Designing a minibinder against a YwqK family antitoxin

The target is a YwqK family antitoxin from a toxin-antitoxin system of Eikenella corrodens, and the sequence used may be one domain of it. The site spans a set of beta strands and their neighbouring loops, mixing hydrophobic side chains with histidines and arginines.

Target sequence: MEKQHARILPPLPAGLPDGKYRWSPGGDRQVVIKNGRPLQLEIFHPNGRVRTRHSYNAQGEIEGWSHGYLSDGTLRLRLLYRNGTVTRLQTYNRAGRLEKDEIIDCAARTRTPVAVRPDGAKP

Starting binder, 65 residues: MITEEELDRAYTFADELFIYGKEEDYDLVEEFVREPEKAVRFLREHGAEEAFAALGIDAFGPEPV

The predicted pose of the binder on its target:
Amino acid sequence: MEKQHARILPPLPAGLPDGKYRWSPGGDRQVVIKNGRPLQLEIFHPNGRVRTRHSYNAQGEIEGWSHGYLSDGTLRLRLLYRNGTVTRLQTYNRAGRLEKDEIIDCAARTRTPVAVRPDGAKP
Amino acid sequence: MITEEELDRAYTFADELFIYGKEEDYDLVEEFVREPEKAVRFLREHGAEEAFAALGIDAFGPEPV
């Protein structure tokens, strides 16, 4: 399922040899380049812990699970992407337990709650 | 009156907010992914390029590509 996404911000660096590159002032962004294109992006909190982590497919679109962490290392959000389109949103509470889990259908403009177990166990 | 183009752009904005925002922006990311019509209205109010500045976000810092 593709969407006509009009990117608002400039694209990630590309066309570089395979490797890891720190990209931005202060080195808070790290991109992994493979075969001339981004494979993974990590952005760090000022304390050096990962703030967000994203992976990319061969077409340069976000693919798979992306993670959003608080500065104390607590997972706050997970978003599942398929070829650049978000398909699932998982929200975690301060105790690190899954609080909400929702399937997103961007083409149908719907969201469908997934039952979350009382103890926050993953579905 | 929300167009397909506006809705697609709202999802793109939410994705870019998630990637380049700060931890204090996670609540807004969640809200915009869950209710993209709110992101459409935000983008109408501010314009796409100015929207991140309105949130105090420097998505690329002083050295974009």

All structures and binding outcomes here are computational predictions, not experimental measurements. Every edit is to the binder. Each variant is built from and compared with the reference, the best design so far, which at first is the starting binder.

Problem: What happens with R to E at position 9, L to V at position 43 and F to V at position 60?

Solution: The variant scores level with the reference and is set aside. The binder's loop residue F60 rests on target L9, P10 and W23, whereas the smaller valine only grazes target R29. Binder P62 now meets target W23, perhaps compensating. Binder E9 picks up target H5, and position 43 has little contact either way.

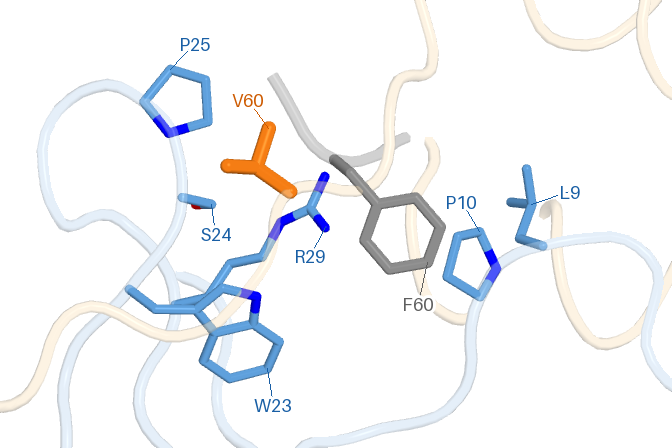
F to V at position 60 near target L9, P10 and W23, with the old side chain gray, the new one orange and target residues blue. The close-ups each come from a single predicted structure, whose polar contacts are dashed; the text goes by what most predictions agree on, which may be fewer bonds.

Problem: How does the binder fare with F to Y at position 18, E to V at position 23 and F to H at position 60?

Solution: It underperforms in silico, so the reference stays. Binder F18, in the first helix, lies against target T52, H54, S66 to G68, L77 and L79. Tyrosine adds backbone hydrogen bonds there but loses T52. Valine at 23 cannot keep glutamate's hydrogen bonds to target S71, and binder H60 finds no lasting partner. Any of these losses could matter.

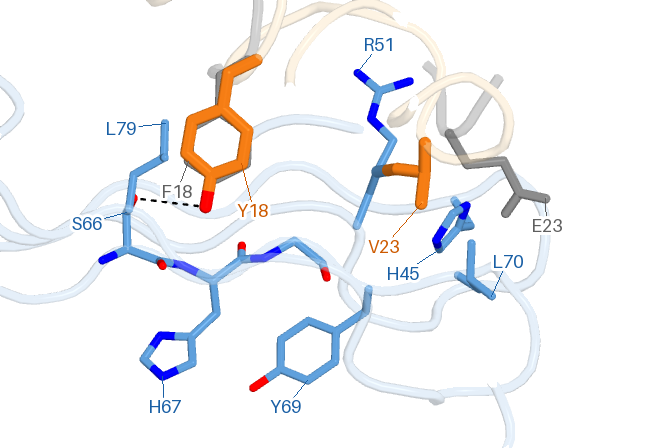
F to Y at position 18 and E to V at position 23, with target H45, S66, H67, G68 and L70.

Problem: What follows from I to K at position 2, E to Q at position 4 and G to P at position 61?

Solution: The modelled interaction gets much weaker, and the edits are dropped. Neutral glutamine gives up the salt bridge from binder E4 to target R109, binder K2 makes no stable contact, and the binder shifts on the target. Proline may also constrain the loop at 61.

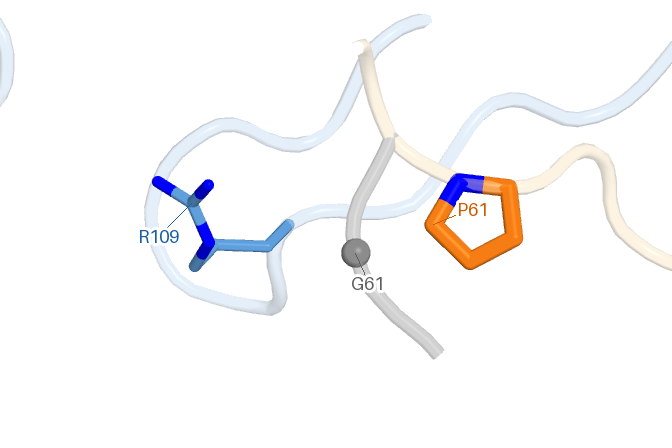
G to P at position 61 near target R109, with the old binder laid onto the new pose.

Problem: What about F to R at position 18, Y to F at position 26 and E to L at position 63?

Solution: Predicted binding is essentially unchanged, and so is the reference. Arginine at 18 trades much of the ring's packing for hydrogen bonds to target H54, S66 and Y81, so a long polar side chain can apparently serve here. Binder F26 loses tyrosine's hydrogen bonds but still lies against target G68, Y69, R76 and L77. Binder L63 reaches target P10.

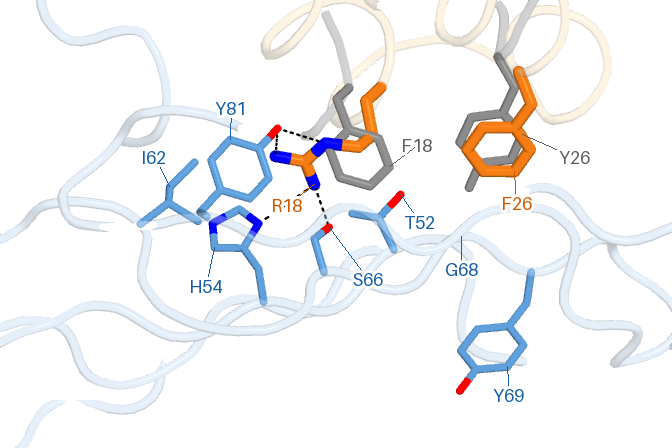
F to R at position 18 and Y to F at position 26, with target H54, S66, Y69 and Y81.

Problem: What is the effect of L to F at position 7, D to E at position 8 and V to F at position 33?

Solution: The variant scores about the same and is not kept. Either side chain at 7 leans on target R109. In the second helix, position 33 keeps target V86 and exchanges I104 for L79, one hydrophobic partner for another. Binder E8 comes near the like charge of target E2.

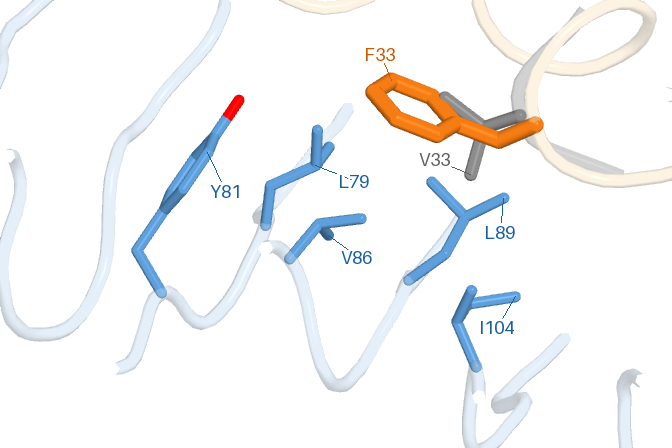
V to F at position 33 among target L79, V86 and I104.

Problem: How do A to G at position 59, F to L at position 60 and E to L at position 63 play out?

Solution: The modelled interaction holds steady, and the reference stands. Glycine at 59 loses target L9 but keeps the backbone hydrogen bond to target R29. Leucine at 60 leaves target W23 for A6 and R7 while retaining L9 and P10, the latter also touched by binder L63. This loop seems to have several comparable arrangements.

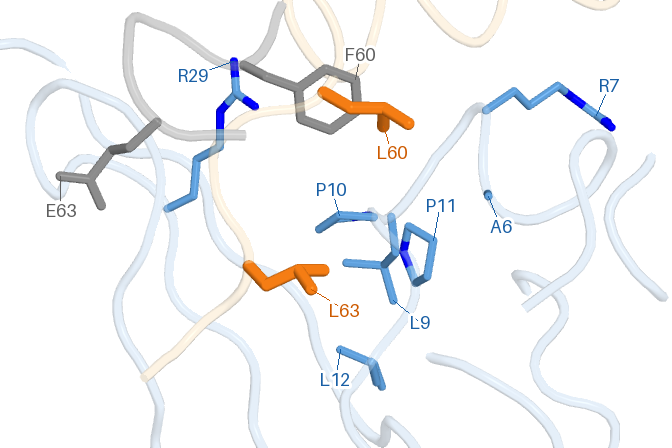
F to L at position 60 and E to L at position 63, beside target A6, R7, L9 and P10.

Problem: What comes of F to W at position 18, K to F at position 22 and A to S at position 59?

Solution: The variant scores far below the reference and is discarded. No reliable complex is predicted, so its contacts cannot be read. Tryptophan may be too bulky for the space binder F18 fills, but the loop edits, near target R51 and L9 in the reference, could also contribute.

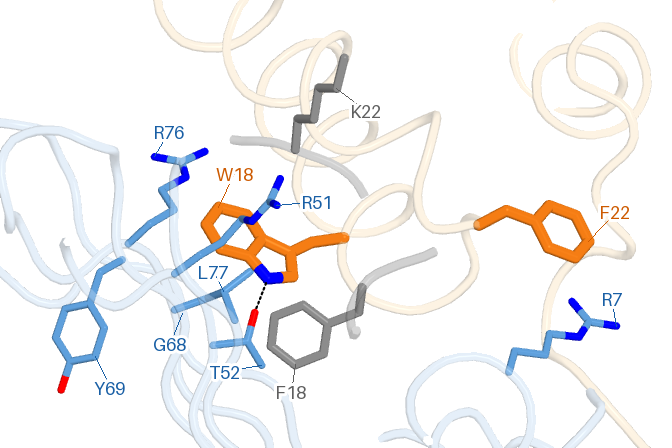
F to W at position 18 and K to F at position 22, with target R51, T52 and L77.

Problem: What happens with D to L at position 8, V to W at position 33 and F to Q at position 52?

Solution: These edits are predicted to impair binding severely and are not kept. The binder's placement is uncertain. Tryptophan might overfill a spot that accepts phenylalanine, while polar glutamine replaces binder F52, which covers target I8 and L9 from the fourth helix. Neither explanation is tested alone.

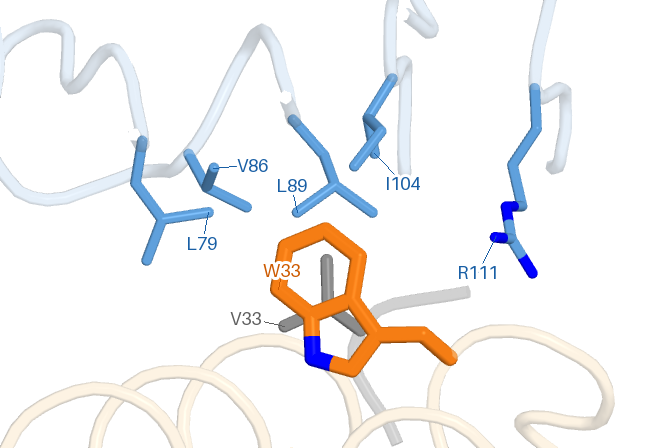
V to W at position 33 near target L79, V86, L89 and I104.

Problem: How does the binder fare with I to T at position 19, Y to F at position 26 and I to V at position 57?

Solution: It outperforms the reference in silico and replaces it. Like isoleucine, threonine at 19 touches target H54 and bonds to target R51 through its backbone. It also adds packing on target I8 and a hydrogen bond to H54, a natural partner for a hydroxyl. Binder F26 keeps most of tyrosine's packing without its hydrogen bonds, and position 57 stays off the target. Threonine is a plausible source of the gain, though no variant isolates it.

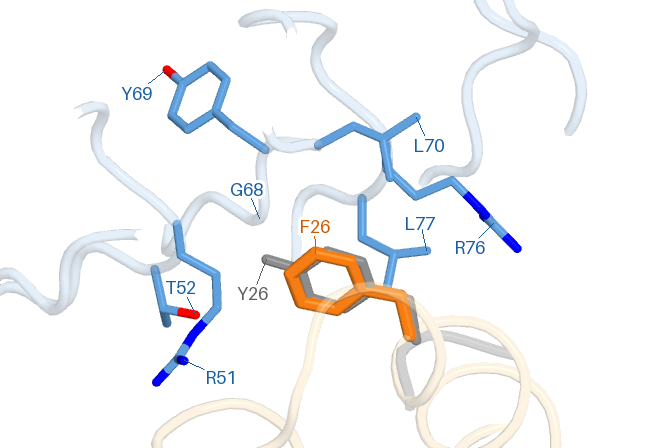
Y to F at position 26 among target R51, G68, Y69, R76 and L77.

Problem: What about Y to A at position 11, T to R at position 12 and A to G at position 59?

Solution: The trio is predicted to improve binding, and this variant becomes the reference. The edited residues actually touch less: position 11 lets go of target V86 and C106, position 12 leaves target A6 and only brushes H5, and position 59 drifts from target R29. Elsewhere, binder E4 regains its salt bridge to target R109, and binder F60 gains target S24 and a backbone hydrogen bond to W23. The benefit may therefore be indirect.

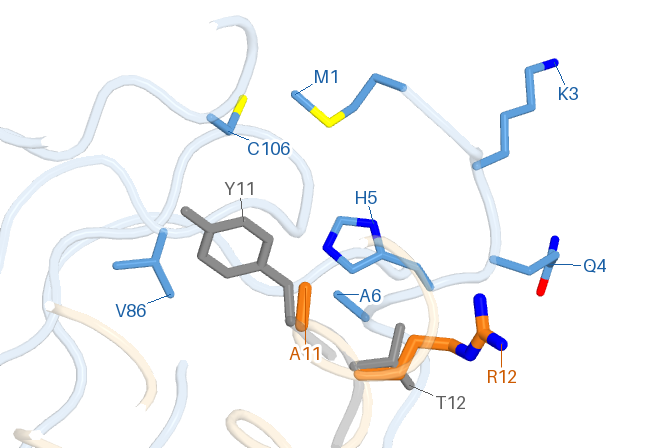
Y to A at position 11 and T to R at position 12, with target H5, A6, V86 and C106.

Problem: What follows from L to V at position 17, G to A at position 21 and E to S at position 63?

Solution: The variant underperforms badly in silico and is dropped. Local contacts explain little: position 17 has hardly any to lose, binder A21 keeps the backbone hydrogen bond to target R51, and binder S63 adds a bond to target R22. However, binder E4 and L7 both lose target R109. The loop between the first two helices may need glycine's backbone freedom.

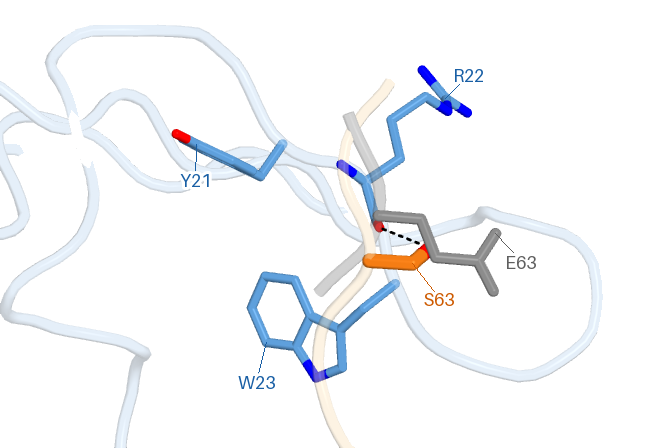
E to S at position 63 beside target Y21, R22 and W23.

Problem: What is the effect of R to T at position 12, V to I at position 33 and G to V at position 61?

Solution: The predictions show no real difference, so the reference remains. Isoleucine at 33 keeps valine's current partners, target L89 and I104, and adds L79, a conservative fit for this hydrophobic patch. Positions 12 and 61 only skim the target before and after.

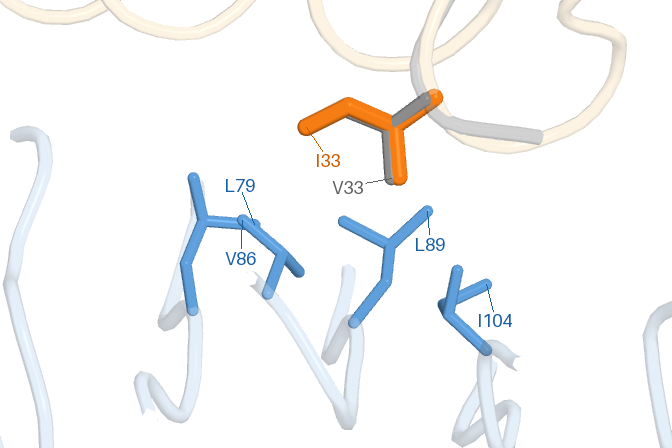
V to I at position 33 among target L79, L89 and I104.

Problem: How do L to Y at position 17, G to Y at position 21 and V to E at position 65 play out?

Solution: The variant scores far below the reference and is discarded. Binder V65 pairs its backbone with target K20 and rests on K20, Y21, R22 and Q30, and glutamate keeps none of this. Binder Y17 finds no partner. Position 21 still bonds to target R51, but binder T19 no longer does, which could reflect a distorted loop.

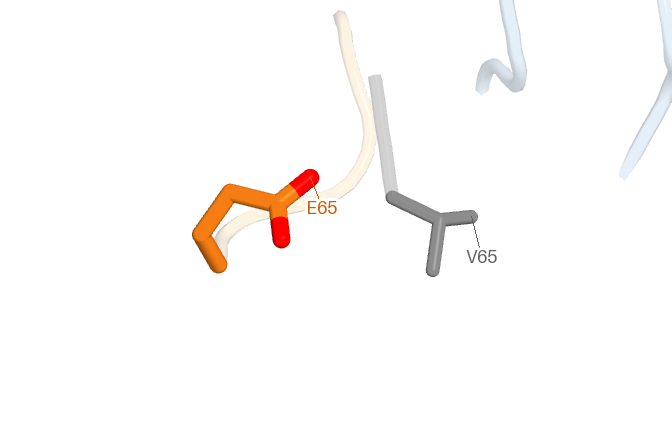
V to E at position 65, with the old binder laid onto the new pose and no target residue close enough to draw.

Problem: What comes of F to I at position 18, E to D at position 23 and P to M at position 64?

Solution: The modelled interaction gets weaker, and the edits are not carried forward. Isoleucine at 18 keeps its backbone hydrogen bonds, but of the ring's broad packing only target L79 remains, with no new polar contacts in return. The shorter aspartate at 23 holds target S71 but loses H45. Position 64 stays on target Y21.

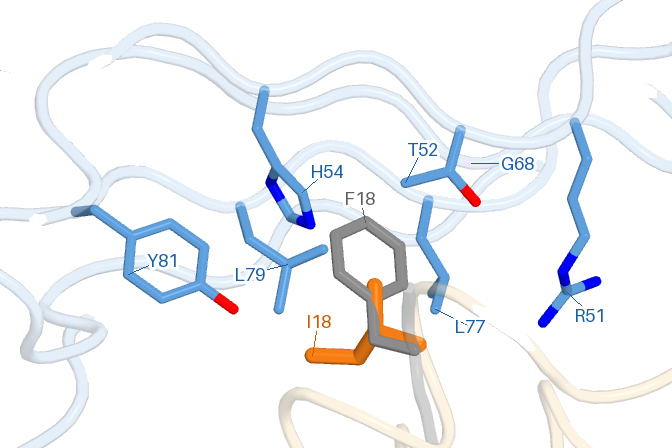
F to I at position 18 with target T52, H54, L77 and L79.

Problem: What happens with R to Q at position 12, E to D at position 35 and E to Q at position 63?

Solution: The variant ties with the reference, which stays in place. Positions 12 and 35 are peripheral, at most brushing target H5 and R111. Position 63 binds target R22 backbone to backbone, so it probably has little need of a charge.

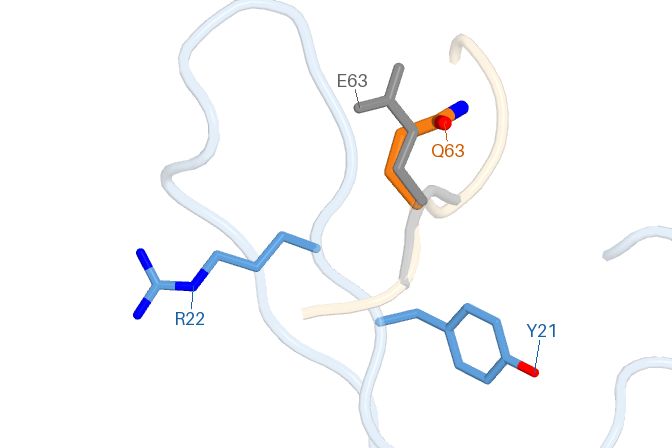
E to Q at position 63 beside target Y21 and R22.

Problem: How does the binder fare with D to N at position 15, E to N at position 35 and G to N at position 61?

Solution: Predicted binding barely moves, and the variant is set aside. Asparagine at 15 preserves aspartate's packing and hydrogen bond with target Y81, suggesting that charge is dispensable there. Binder N35 gains a hydrogen bond to target R111, while position 61 remains marginal.

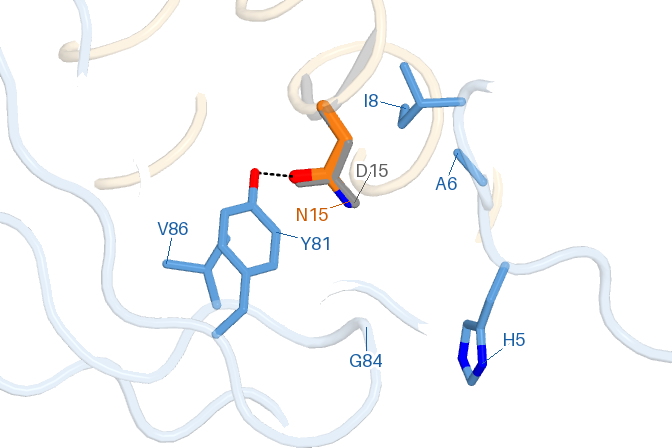
D to N at position 15 near target Y81, G84 and V86.

Problem: What about D to R at position 15, F to E at position 18 and G to E at position 21?

Solution: The variant falls far below the reference in silico and is dropped. With no dependable model of the complex, the cause is open. The edits put a long cation where a short side chain meets target Y81, an acid where the ring covers target L77 and L79, and a side chain on the loop glycine.

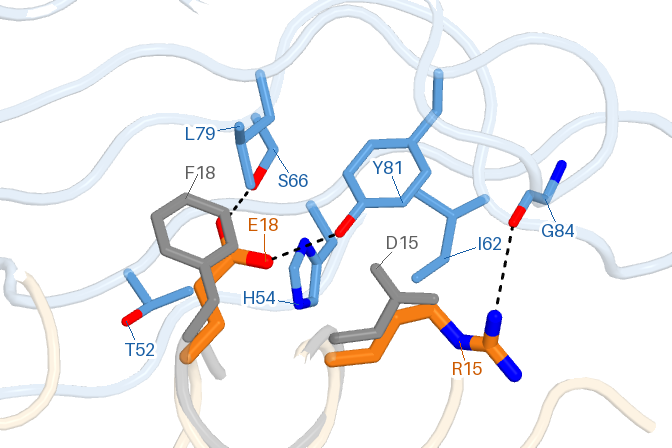
F to E at position 18 and D to R at position 15, with target H54, L79 and Y81.

The best design overall carries Y to A at position 11, T to R at position 12, I to T at position 19, Y to F at position 26, I to V at position 57 and A to G at position 59. It scores above the starting binder, with a confidently predicted interface.

Final binder: MITEEELDRAARFADELFTYGKEEDFDLVEEFVREPEKAVRFLREHGAEEAFAALGVDGFGPEPV

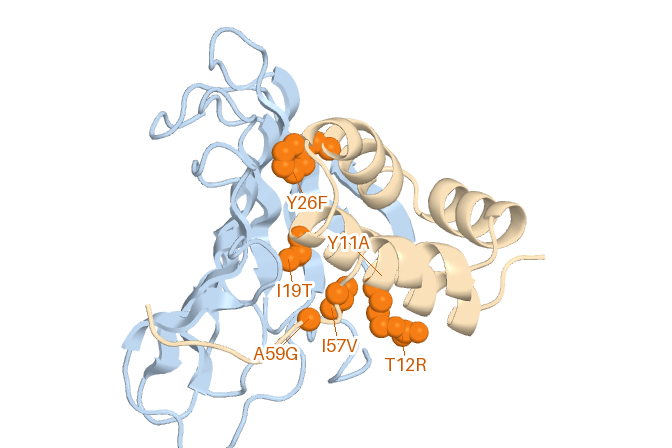
The final complex, with the target pale blue, the binder pale orange and side chains that differ from the start as orange spheres.

What does this target want? Since edits always come in groups, these preferences are inferences. The predictions favor phenylalanines at binder positions 18 and 26, covering the strands around target G68 and L77, although arginine is tolerated at 18. Between them they favor threonine at 19 for target H54, glycine at 21, and glutamate at 23 for target H45 and S71. Position 15 suits a short polar residue facing target Y81, and position 33 a hydrophobic one no larger than phenylalanine.

The modelled interface also pairs binder E4 with target R109, binder D27 and E30 with target R76, and binder R34 with target E102. The binder's tail follows target K20 to W23 and ends in a well-packed valine. Positions 12 and 35 appear permissive, and 11 needs no ring.

The predictions argue against replacing glycine 21, since every variant that does so scores far lower. They also suggest avoiding tryptophan at 18 or 33, tyrosine, isoleucine or glutamate at 18, shorter side chains at 23, proline at 61 and glutamate at 65.